Mutations in an antibody Fv modelled against a HicA family toxin

A phenylalanine in a loop just beyond a short helix is the most distinctive residue of this site, which also includes beta strands and loops rich in arginine, lysine and histidine. The target is a type II toxin-antitoxin system HicA family toxin from a Deltaproteobacteria bacterium, and the binder is an antibody Fv. Every structure and every effect on binding described here comes from computation, not experiment.

Target sequence: MARLTTSHAEKIAAKLGITPEKGRKHERVYIRWAGKIIASYGLRRGSRELSHDYVVSQIFITIRQAMDLARCPTSRDEYFETLRMHGHIPRE

Starting Fv: VH: EVQLVESGGGLVKPGGSLRLSCAASGFTVSEDEMNWVRQAPGKGLEWVGRIREKPISNPTDYAAPVKGRFTISRDDSKNTLYLQMNSLKSEDTAVYYCTTPPQPDDDGPPFQYWGQGTLVTVSS VL: QSVLTQPPSVSGAPGQRVTISCTGSSSNKGGGDVVYWYQQLPGTAPKLIIYGENNRLSGVPDRFSASKSGPSASLAITGLQAEDEADYYCQSYDVRPSYSTVFGTGTKVTVL

Structure prediction before any mutation:
Amino acid sequence: MARLTTSHAEKIAAKLGITPEKGRKHERVYIRWAGKIIASYGLRRGSRELSHDYVVSQIFITIRQAMDLARCPTSRDEYFETLRMHGHIPRE
Amino acid sequence: EVQLVESGGGLVKPGGSLRLSCAASGFTVSEDEMNWVRQAPGKGLEWVGRIREKPISNPTDYAAPVKGRFTISRDDSKNTLYLQMNSLKSEDTAVYYCTTPPQPDDDGPPFQYWGQGTLVTVSS
Amino acid sequence: QSVLTQPPSVSGAPGQRVTISCTGSSSNKGGGDVVYWYQQLPGTAPKLIIYGENNRLSGVPDRFSASKSGPSASLAITGLQAEDEADYYCQSYDVRPSYSTVFGTGTKVTVL
Repeated sequence: MARLTTSHAEKIAAKLGITPEKGRKHERVYIRWAGKIIASYGLRRGSRELSHDYVVSQIFITIRQAMDLARCPTSRDEYFETLRMHGHIPRE
Repeated sequence: EVQLVESGGGLVKPGGSLRLSCAASGFTVSEDEMNWVRQAPGKGLEWVGRIREKPISNPTDYAAPVKGRFTISRDDSKNTLYLQMNSLKSEDTAVYYCTTPPQPDDDGPPFQYWGQGTLVTVSS
Repeated sequence: QSVLTQPPSVSGAPGQRVTISCTGSSSNKGGGDVVYWYQQLPGTAPKLIIYGENNRLSGVPDRFSASKSGPSASLAITGLQAEDEADYYCQSYDVRPSYSTVFGTGTKVTVL
């Protein structure tokens, strides 16, 4: 069974306050900081158990961080702080 | 059908420079993350670096041994990925592959494409 | 830099089962949660064979399987056949200090 599912990928978008947009073949979630798109991931629809483990590399986090973001303990602000600590958004 | 074709490898002296190309057909290199991976003769795979897709402004990341010496870029008009290698060392001797990440393309099951590789030999 | 450690070699007779471990160091625990498996036949580019926890790519026989428990992952080949003789690599990510791709050290599978 995949660890990150379609449901998790949908909940990440919801947690970040992002409405998925129409892509060429499936929806995409564009993550913005200071008006610039800094990451994006594909949201594949199908069975609820469809694997989305690839999302973690697209948004620069671990599976554990993705699960925590999708569920409850990790806030939007904490996600962006993780990206800042790892150099994906500027300090300031 | 997707094809990735590397070129530009050859013999170069330490301290020299070389630019590798990866020509793509069957997909658009600017719309996806692209990676360089190398394999020294008789050794394992080593990730070199990546360039992310154009919609997120093409950020690059590099493995520590090459950071500051290697630069990844794309030419959208030629659908071609480049690896500029400067200050080459003998330990950079390897077959260099361009590859996509192991993630779904738009319509199919997840898969990954690899070129056939181009050999770079750094030797006096 | 993170290291994914694999045994240098494993061997088995035709029909047997072999397993290949892939173990991350503590420095890539978070990045090692996602594991991919590659087969590299002699003289060829590597080929992705398993993604996610245990999803085989098209054309990969069901005698190939993978599992993960904590920082450790395993590829199993049952019903070992001569064409399975190849090098095998795991691959994951390290998030520190920046997000990077990490390949395992590689395992040569020999069919006796």

Numbering is sequential along each chain. Binder residues carry the prefix VH or VL, and unprefixed residues belong to the target. Each design is made from, and compared with, the best one so far, called the baseline.

Design 1 is VH P55F + VL G30H. VH Pro55 in CDR-H2 grazes Tyr30 and Ile37, and VL Gly30 in CDR-L1 grazes Thr62. With both mutations in place, the baseline is predicted to be much the better binder. The variant has no reliable placement on the target. Both mutations add bulk and replace residues with unusual backbone preferences, so either could distort its loop.

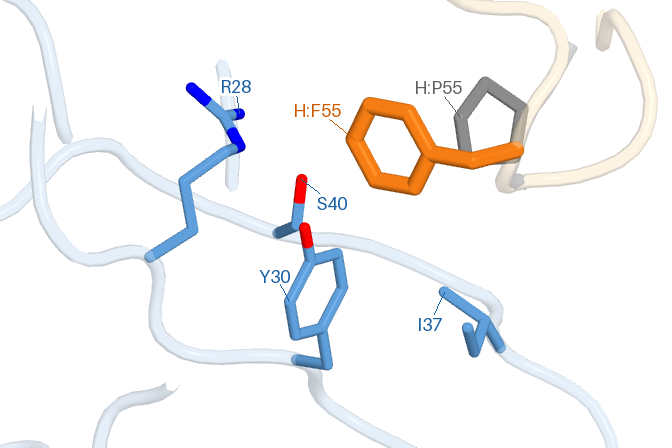
VH P55F is shown near Arg28, Tyr30, Ile37 and Ser40, with the old side chain gray, the new one orange and target residues blue. Only one of the repeated predictions is pictured each time, with dashes for its possible hydrogen bonds; the text follows the consensus of the predictions, so the two can differ.

Design 2 combines VH P55G + VL G52R, changing the same proline and a CDR-L2 glycine that lightly touches Asp53. For this variant, the predicted strength of binding shrinks sharply. No convincing complex emerges, although an arginine might in principle pair with Asp53. The proline may hold CDR-H2 in shape, but neither of its replacements is tested alone.

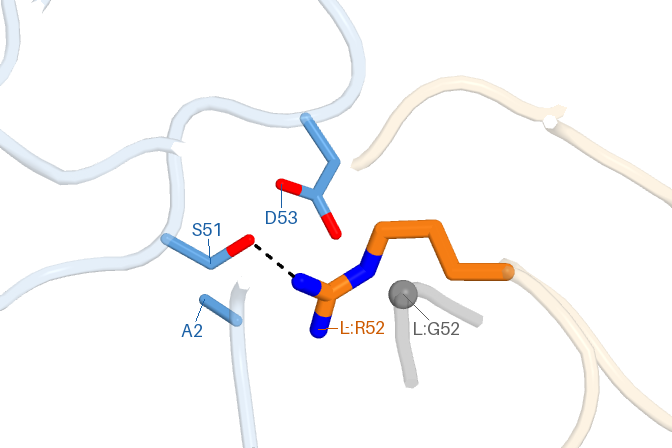
VL G52R is shown with Ala2, Ser51 and Asp53.

Design 3 makes the single mutation VH R52M. This CDR-H2 arginine hydrogen-bonds to the Gln58 backbone and packs against Gln58 and Phe60. With methionine, computed binding comes out far weaker than for the baseline, and the docking is uncertain. Methionine keeps a long, flexible chain but cannot donate a side-chain hydrogen bond, suggesting that the guanidinium group matters in this baseline.

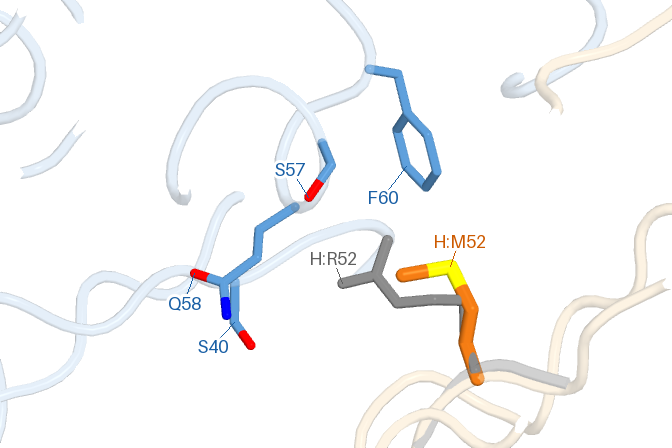
VH R52M, overlaid on the baseline pose, is shown with Ser40, Ser57, Gln58 and Phe60.

Design 4 is VL Y36V, at a CDR-L1 tyrosine that only brushes Tyr54. In this variant, the modelled interaction is greatly weakened, and no dependable pose remains. So slight a contact does not explain the loss. The tyrosine may instead support neighbouring loops in a way that a small, branched valine cannot.

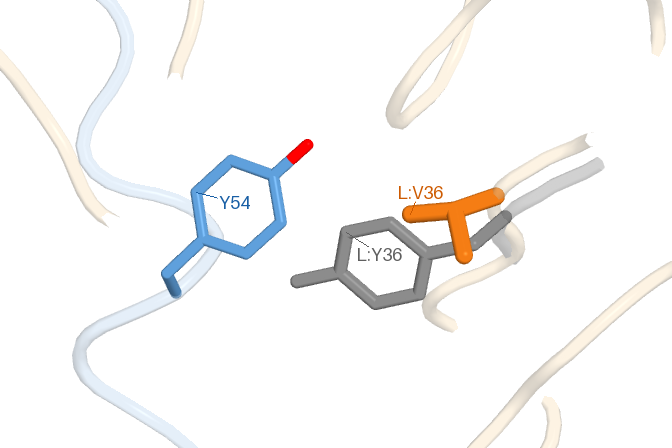
VL Y36V is shown beside Tyr54.

Design 5 joins VH R52N + VH Q103G + VL G30E. VH Arg52 rests on Gln58 and Phe60, VH Gln103 has no steady target contact, and VL Gly30 skims Thr62. If these mutations are made, the baseline is expected to remain the better binder. The variant's position is unresolved. Asparagine is polar but may be too short to substitute for arginine, though the other two mutations could also contribute.

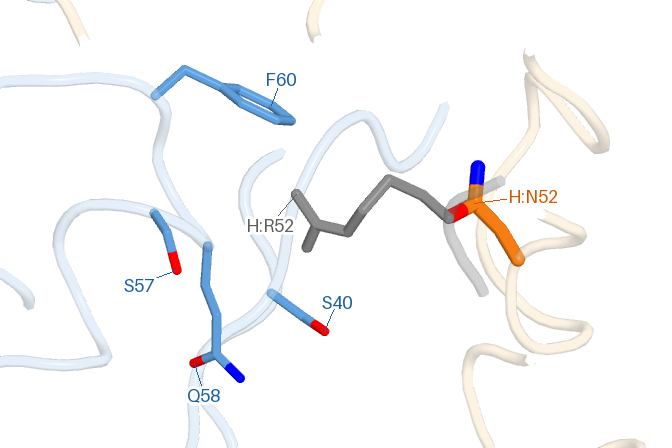
VH R52N is shown with Ser40, Ser57, Gln58 and Phe60.

Design 6 is VL D33I, at a CDR-L1 aspartate in marginal contact with Thr62 and Ile63. For this variant, predicted binding strength falls steeply, and the complex cannot be modelled with confidence. A nearby target isoleucine evidently does not make this a hydrophobic position. The carboxylate may suit the exposed backbone and nearby arginines, or help to shape its own loop.

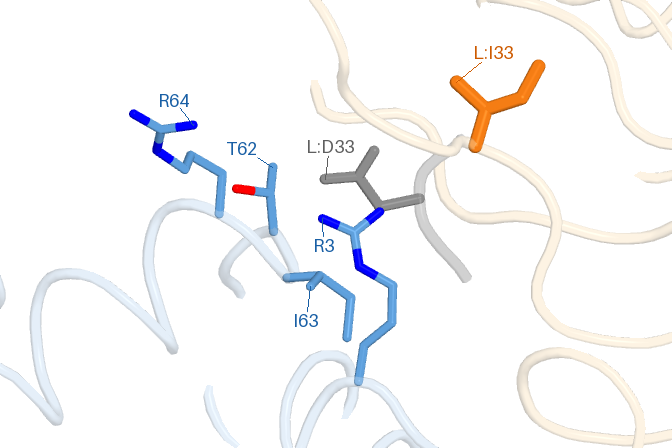
VL D33I, overlaid on the baseline pose, is shown with Arg3, Thr62, Ile63 and Arg64.

Design 7 introduces VL P97L in CDR-L3, where the proline just reaches His86. With leucine, binding is predicted to be weaker than for the baseline. No trustworthy pose is available to explain this, but removing the proline ring may loosen the turn that presents the adjacent residues.

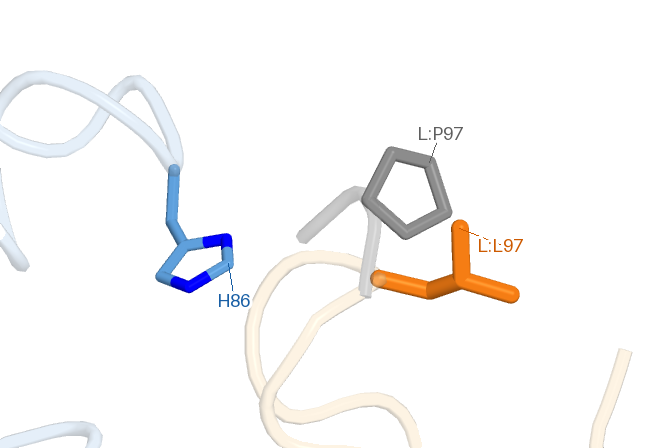
VL P97L, overlaid on the baseline pose, is shown beside His86.

Design 8 pairs VH D105Q + VL Y51N. VH Asp105 in CDR-H3 grazes Lys25, while the framework residue VL Tyr51 makes no steady contact. In this variant, the computed interaction is strengthened, and it becomes the baseline. Neither new residue touches the target consistently, so the contacts do not account for the gain, and neither mutation can be credited alone.

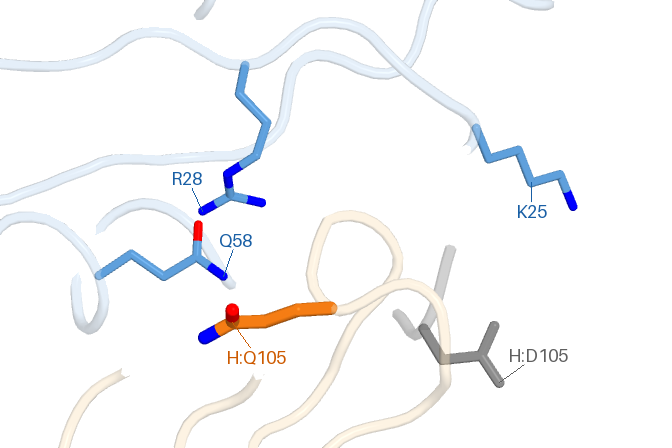
VH D105Q is shown with Lys25, Arg28 and Gln58.

Design 9 changes CDR-L3 by VL V95L + VL S98R + VL Y99L. VL Val95 packs against Ile61, Thr62 and His86, and its backbone hydrogen-bonds to His86. VL Ser98 brushes His86. VL Tyr99 lies against Ser57, Phe60 and Ile61 and hydrogen-bonds to the Ile61 backbone. Once these mutations are made, the baseline is predicted to be outperformed by a wide margin, and all three are carried forward.

VL Leu95 adds Phe60 to its packing partners but loses the hydrogen bond, while VL Leu99 keeps only Ser57 and Phe60. VL Arg98 forms a backbone-to-backbone hydrogen bond with His86, and both packs against and hydrogen-bonds to Gly87 and His88. In CDR-H2, VH Ser57 gains packing with Lys36 and hydrogen bonds to the Ile37 backbone, while VH Arg52 releases Gln58 and VH Ile56 releases Ile37. Nonpolar packing around Phe60 and a longer reach toward His88 plausibly outweigh the lost contacts, although the individual contributions are not separated.

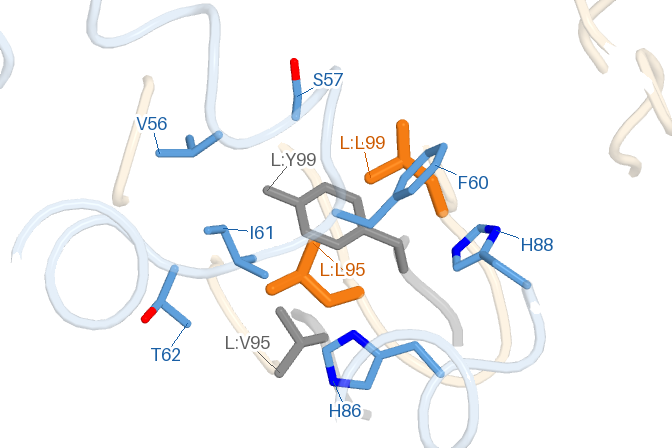
VL V95L + VL Y99L are shown with Val56, Ser57, Phe60, Ile61, Thr62, His86 and His88.

Design 10 is VH E33Q, at a CDR-H1 glutamate without steady target contact. For this variant, the predicted strength of binding grows, making it the new baseline. VH Gln33 only grazes Gln58, but VH Gln105 now packs against and hydrogen-bonds to Arg28, and VH Asp106 gains a salt bridge with Lys25. The benefit seems indirect: removing a negative charge may let the acidic CDR-H3 settle against these basic residues.

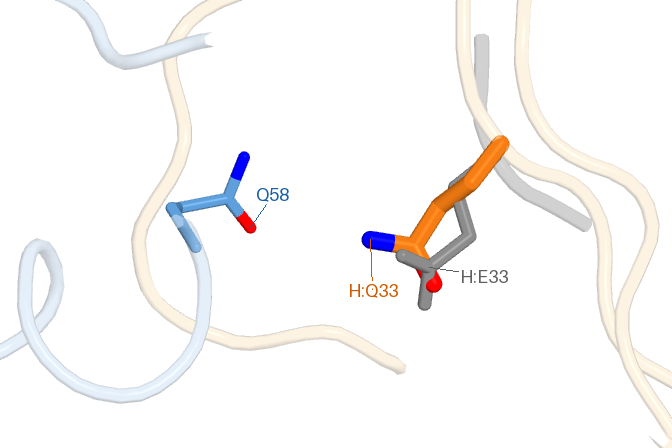
VH E33Q is shown beside Gln58.

Design 11 comprises VH Q33T + VL D33G + VL L99I. VH Gln33 lightly touches Gln58, and VL Leu99 packs against Ser57 and Phe60. In this baseline, VL Asp33 packs against Thr62 and Ile63, hydrogen-bonds to the Ile63 backbone, and reaches Arg3 through its own backbone. With these mutations, modelled binding comes out far weaker, and no credible pose is found. Losing the aspartate is a plausible cause, given design 6, but the two beta-branched replacements may also fit poorly.

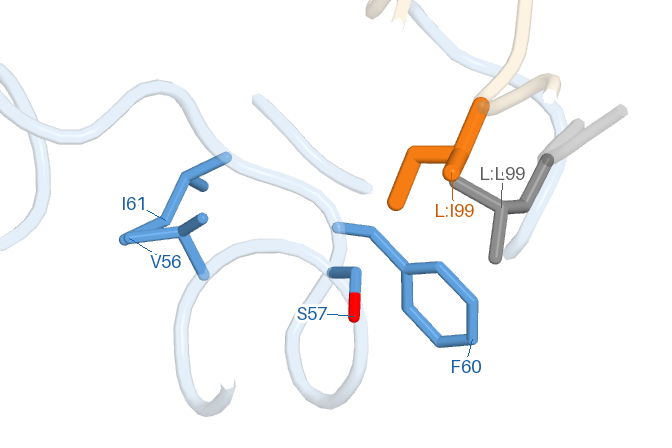
VL L99I is shown with Val56, Ser57, Phe60 and Ile61.

Design 12 is VL Y93T, at a CDR-L3 tyrosine that packs against Ser57. In this variant, the predicted interaction is severely weakened, leaving the binding mode undefined. Threonine retains a hydroxyl but probably lacks the reach and broad surface that let the ring meet the target helix and brace the loop.

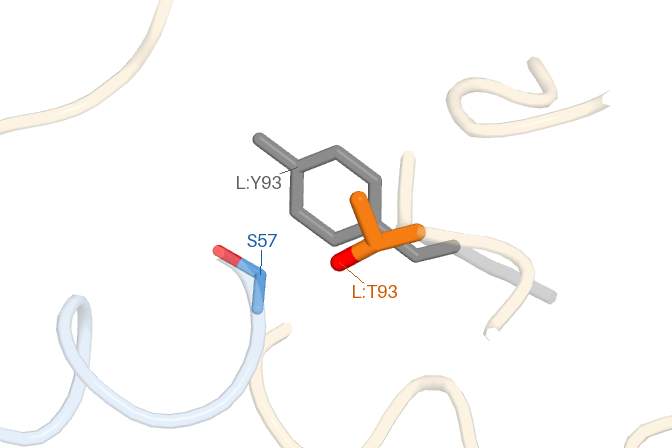
VL Y93T is shown beside Ser57.

Design 13 is VH D107I. This CDR-H3 aspartate forms a salt bridge with Arg28, hydrogen-bonds to the Gly42 backbone and packs against Tyr54 and Gln58. If isoleucine takes its place, the baseline is expected to be the better binder. VH Ile107 keeps only the Gln58 packing, and neighbouring VH Asp106 loses its contacts with Lys25 and His26. The carboxylate appears to anchor this stretch of loop through polar interactions that a hydrocarbon cannot make.

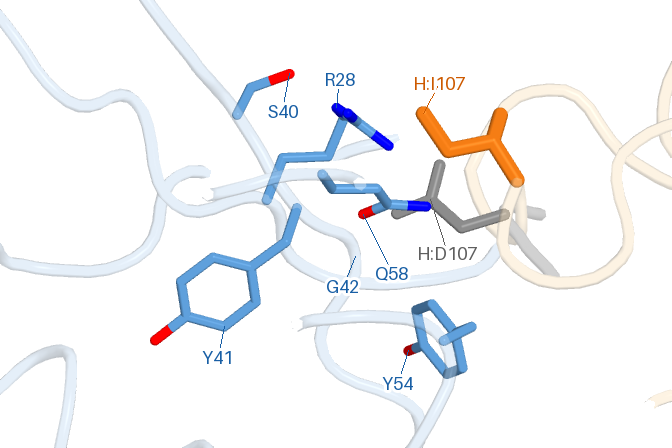
VH D107I is shown with Arg28, Ser40, Tyr41, Gly42, Tyr54 and Gln58.

Design 14 combines VL E53N + VL R98S. VL Glu53 hydrogen-bonds to Ser51, and VL Arg98 engages His86, Gly87 and His88. For this variant, computed binding strength drops markedly. Neither shorter residue holds a steady contact, and the Fv shifts. VH Glu53 gains a salt bridge with Arg28 and VL Tyr93 reaches Val56 and Ile61, but CDR-H2 loses contacts with Lys36, Ile37 and Ala39. The two longer side chains may help fix the orientation, though their roles are not isolated.

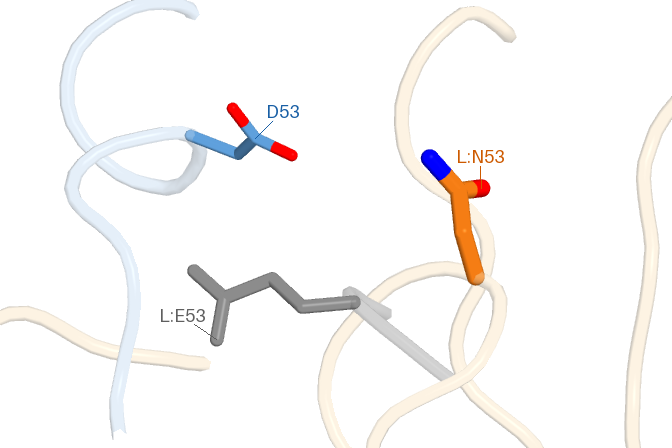
VL E53N is shown near Asp53, with the baseline binder overlaid on the new pose.

Design 15 is VL G30H + VL Y36F, at residues that skim Thr62 and Tyr54, respectively. With this pair, binding is predicted to be far weaker than for the baseline. Neither new ring keeps a steady target contact. VH Glu53 pairs with Arg28 and VL Val34 meets Ile63, but VH Gln105 loses its hydrogen bond to Arg28, and VH Asp106 loses its Lys25 packing and His26 hydrogen bond. Losing the glycine's flexibility or the tyrosine's hydroxyl may disturb CDR-H3 indirectly.

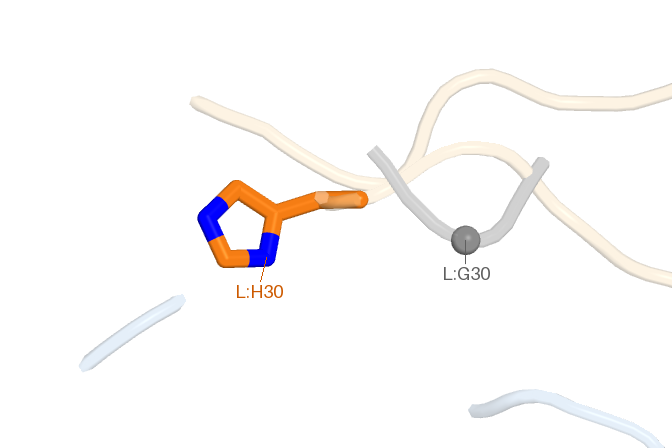
VL G30H is shown with the baseline binder overlaid on the new pose and no target residue close enough to draw.

Design 16 pairs VH I56R + VH D107S. VH Ile56 packs against Ala39, and VH Asp107 contacts Arg28, Gly42, Tyr54 and Gln58. In this variant, the modelled interaction is greatly weakened. The pose moves, both new residues hydrogen-bond to Ser40, and VH Arg56 packs against Ile37 and Ala39 while VH Ser107 meets Gln58 and Phe60. VH Pro104 and VH Gln105 also gain contacts, but VH Ser57 leaves Lys36 and Ile37. The new contacts apparently cannot replace that strand pairing and the VH Asp107 salt bridge, and an added positive charge may be unwelcome on this basic face.

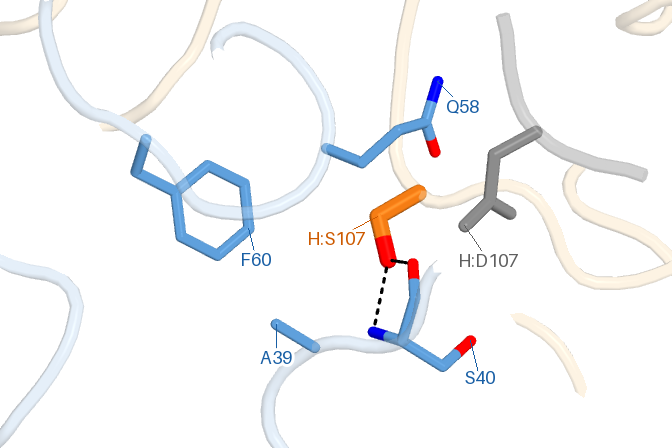
VH D107S is shown with Ala39, Ser40, Gln58 and Phe60, with the baseline binder overlaid on the new pose.

The best overall is design 10, which carries VH E33Q + VH D105Q + VL Y51N + VL V95L + VL S98R + VL Y99L. It has a confidently modelled interface and is predicted to bind far better than the starting Fv.

Final Fv: VH: EVQLVESGGGLVKPGGSLRLSCAASGFTVSEDQMNWVRQAPGKGLEWVGRIREKPISNPTDYAAPVKGRFTISRDDSKNTLYLQMNSLKSEDTAVYYCTTPPQPQDDGPPFQYWGQGTLVTVSS VL: QSVLTQPPSVSGAPGQRVTISCTGSSSNKGGGDVVYWYQQLPGTAPKLIINGENNRLSGVPDRFSASKSGPSASLAITGLQAEDEADYYCQSYDLRPRLSTVFGTGTKVTVL

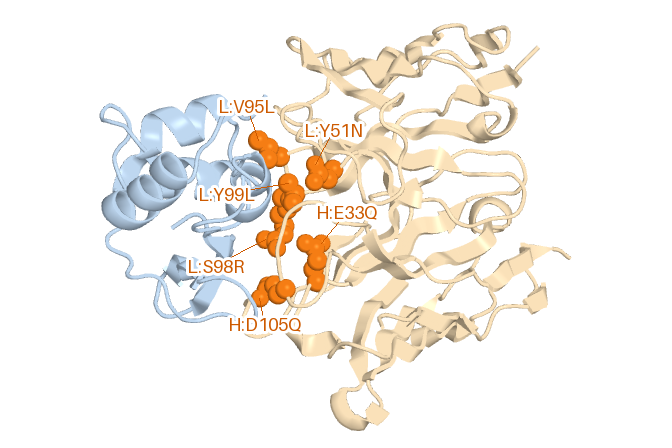
The final complex is shown with the target pale blue, the binder pale orange and side chains that differ from the start as orange spheres.

On the target's basic patch, the predictions favor carboxylates: VH Glu31 against Arg24, VH Asp106 against Lys25 and Arg44, and VH Asp107 against Arg28. Neutral glutamine is preferred at VH 33, and another at VH 105 contacts Arg28. Around Ser57 and Phe60, they favor the ring of VL Tyr93 and the leucines at VL 95 and 99, which arrive together with the long, polar VL Arg98 that spans His86 to His88. VL Asp33 at the Ile63 backbone, VL Glu53 at Ser51, VH Ile56 on Ala39 and backbone pairing between VH Ser57 and Ile37 secure the edges.

The predictions disfavor hydrophobic replacements for VH Asp107, VL Asp33 or, in the starting design, VH Arg52, and also small side chains in place of VL Tyr36 or VL Tyr93. They further favor leaving the tested loop prolines and glycines intact, even where target contact is slight, although only VL Pro97 is tested alone.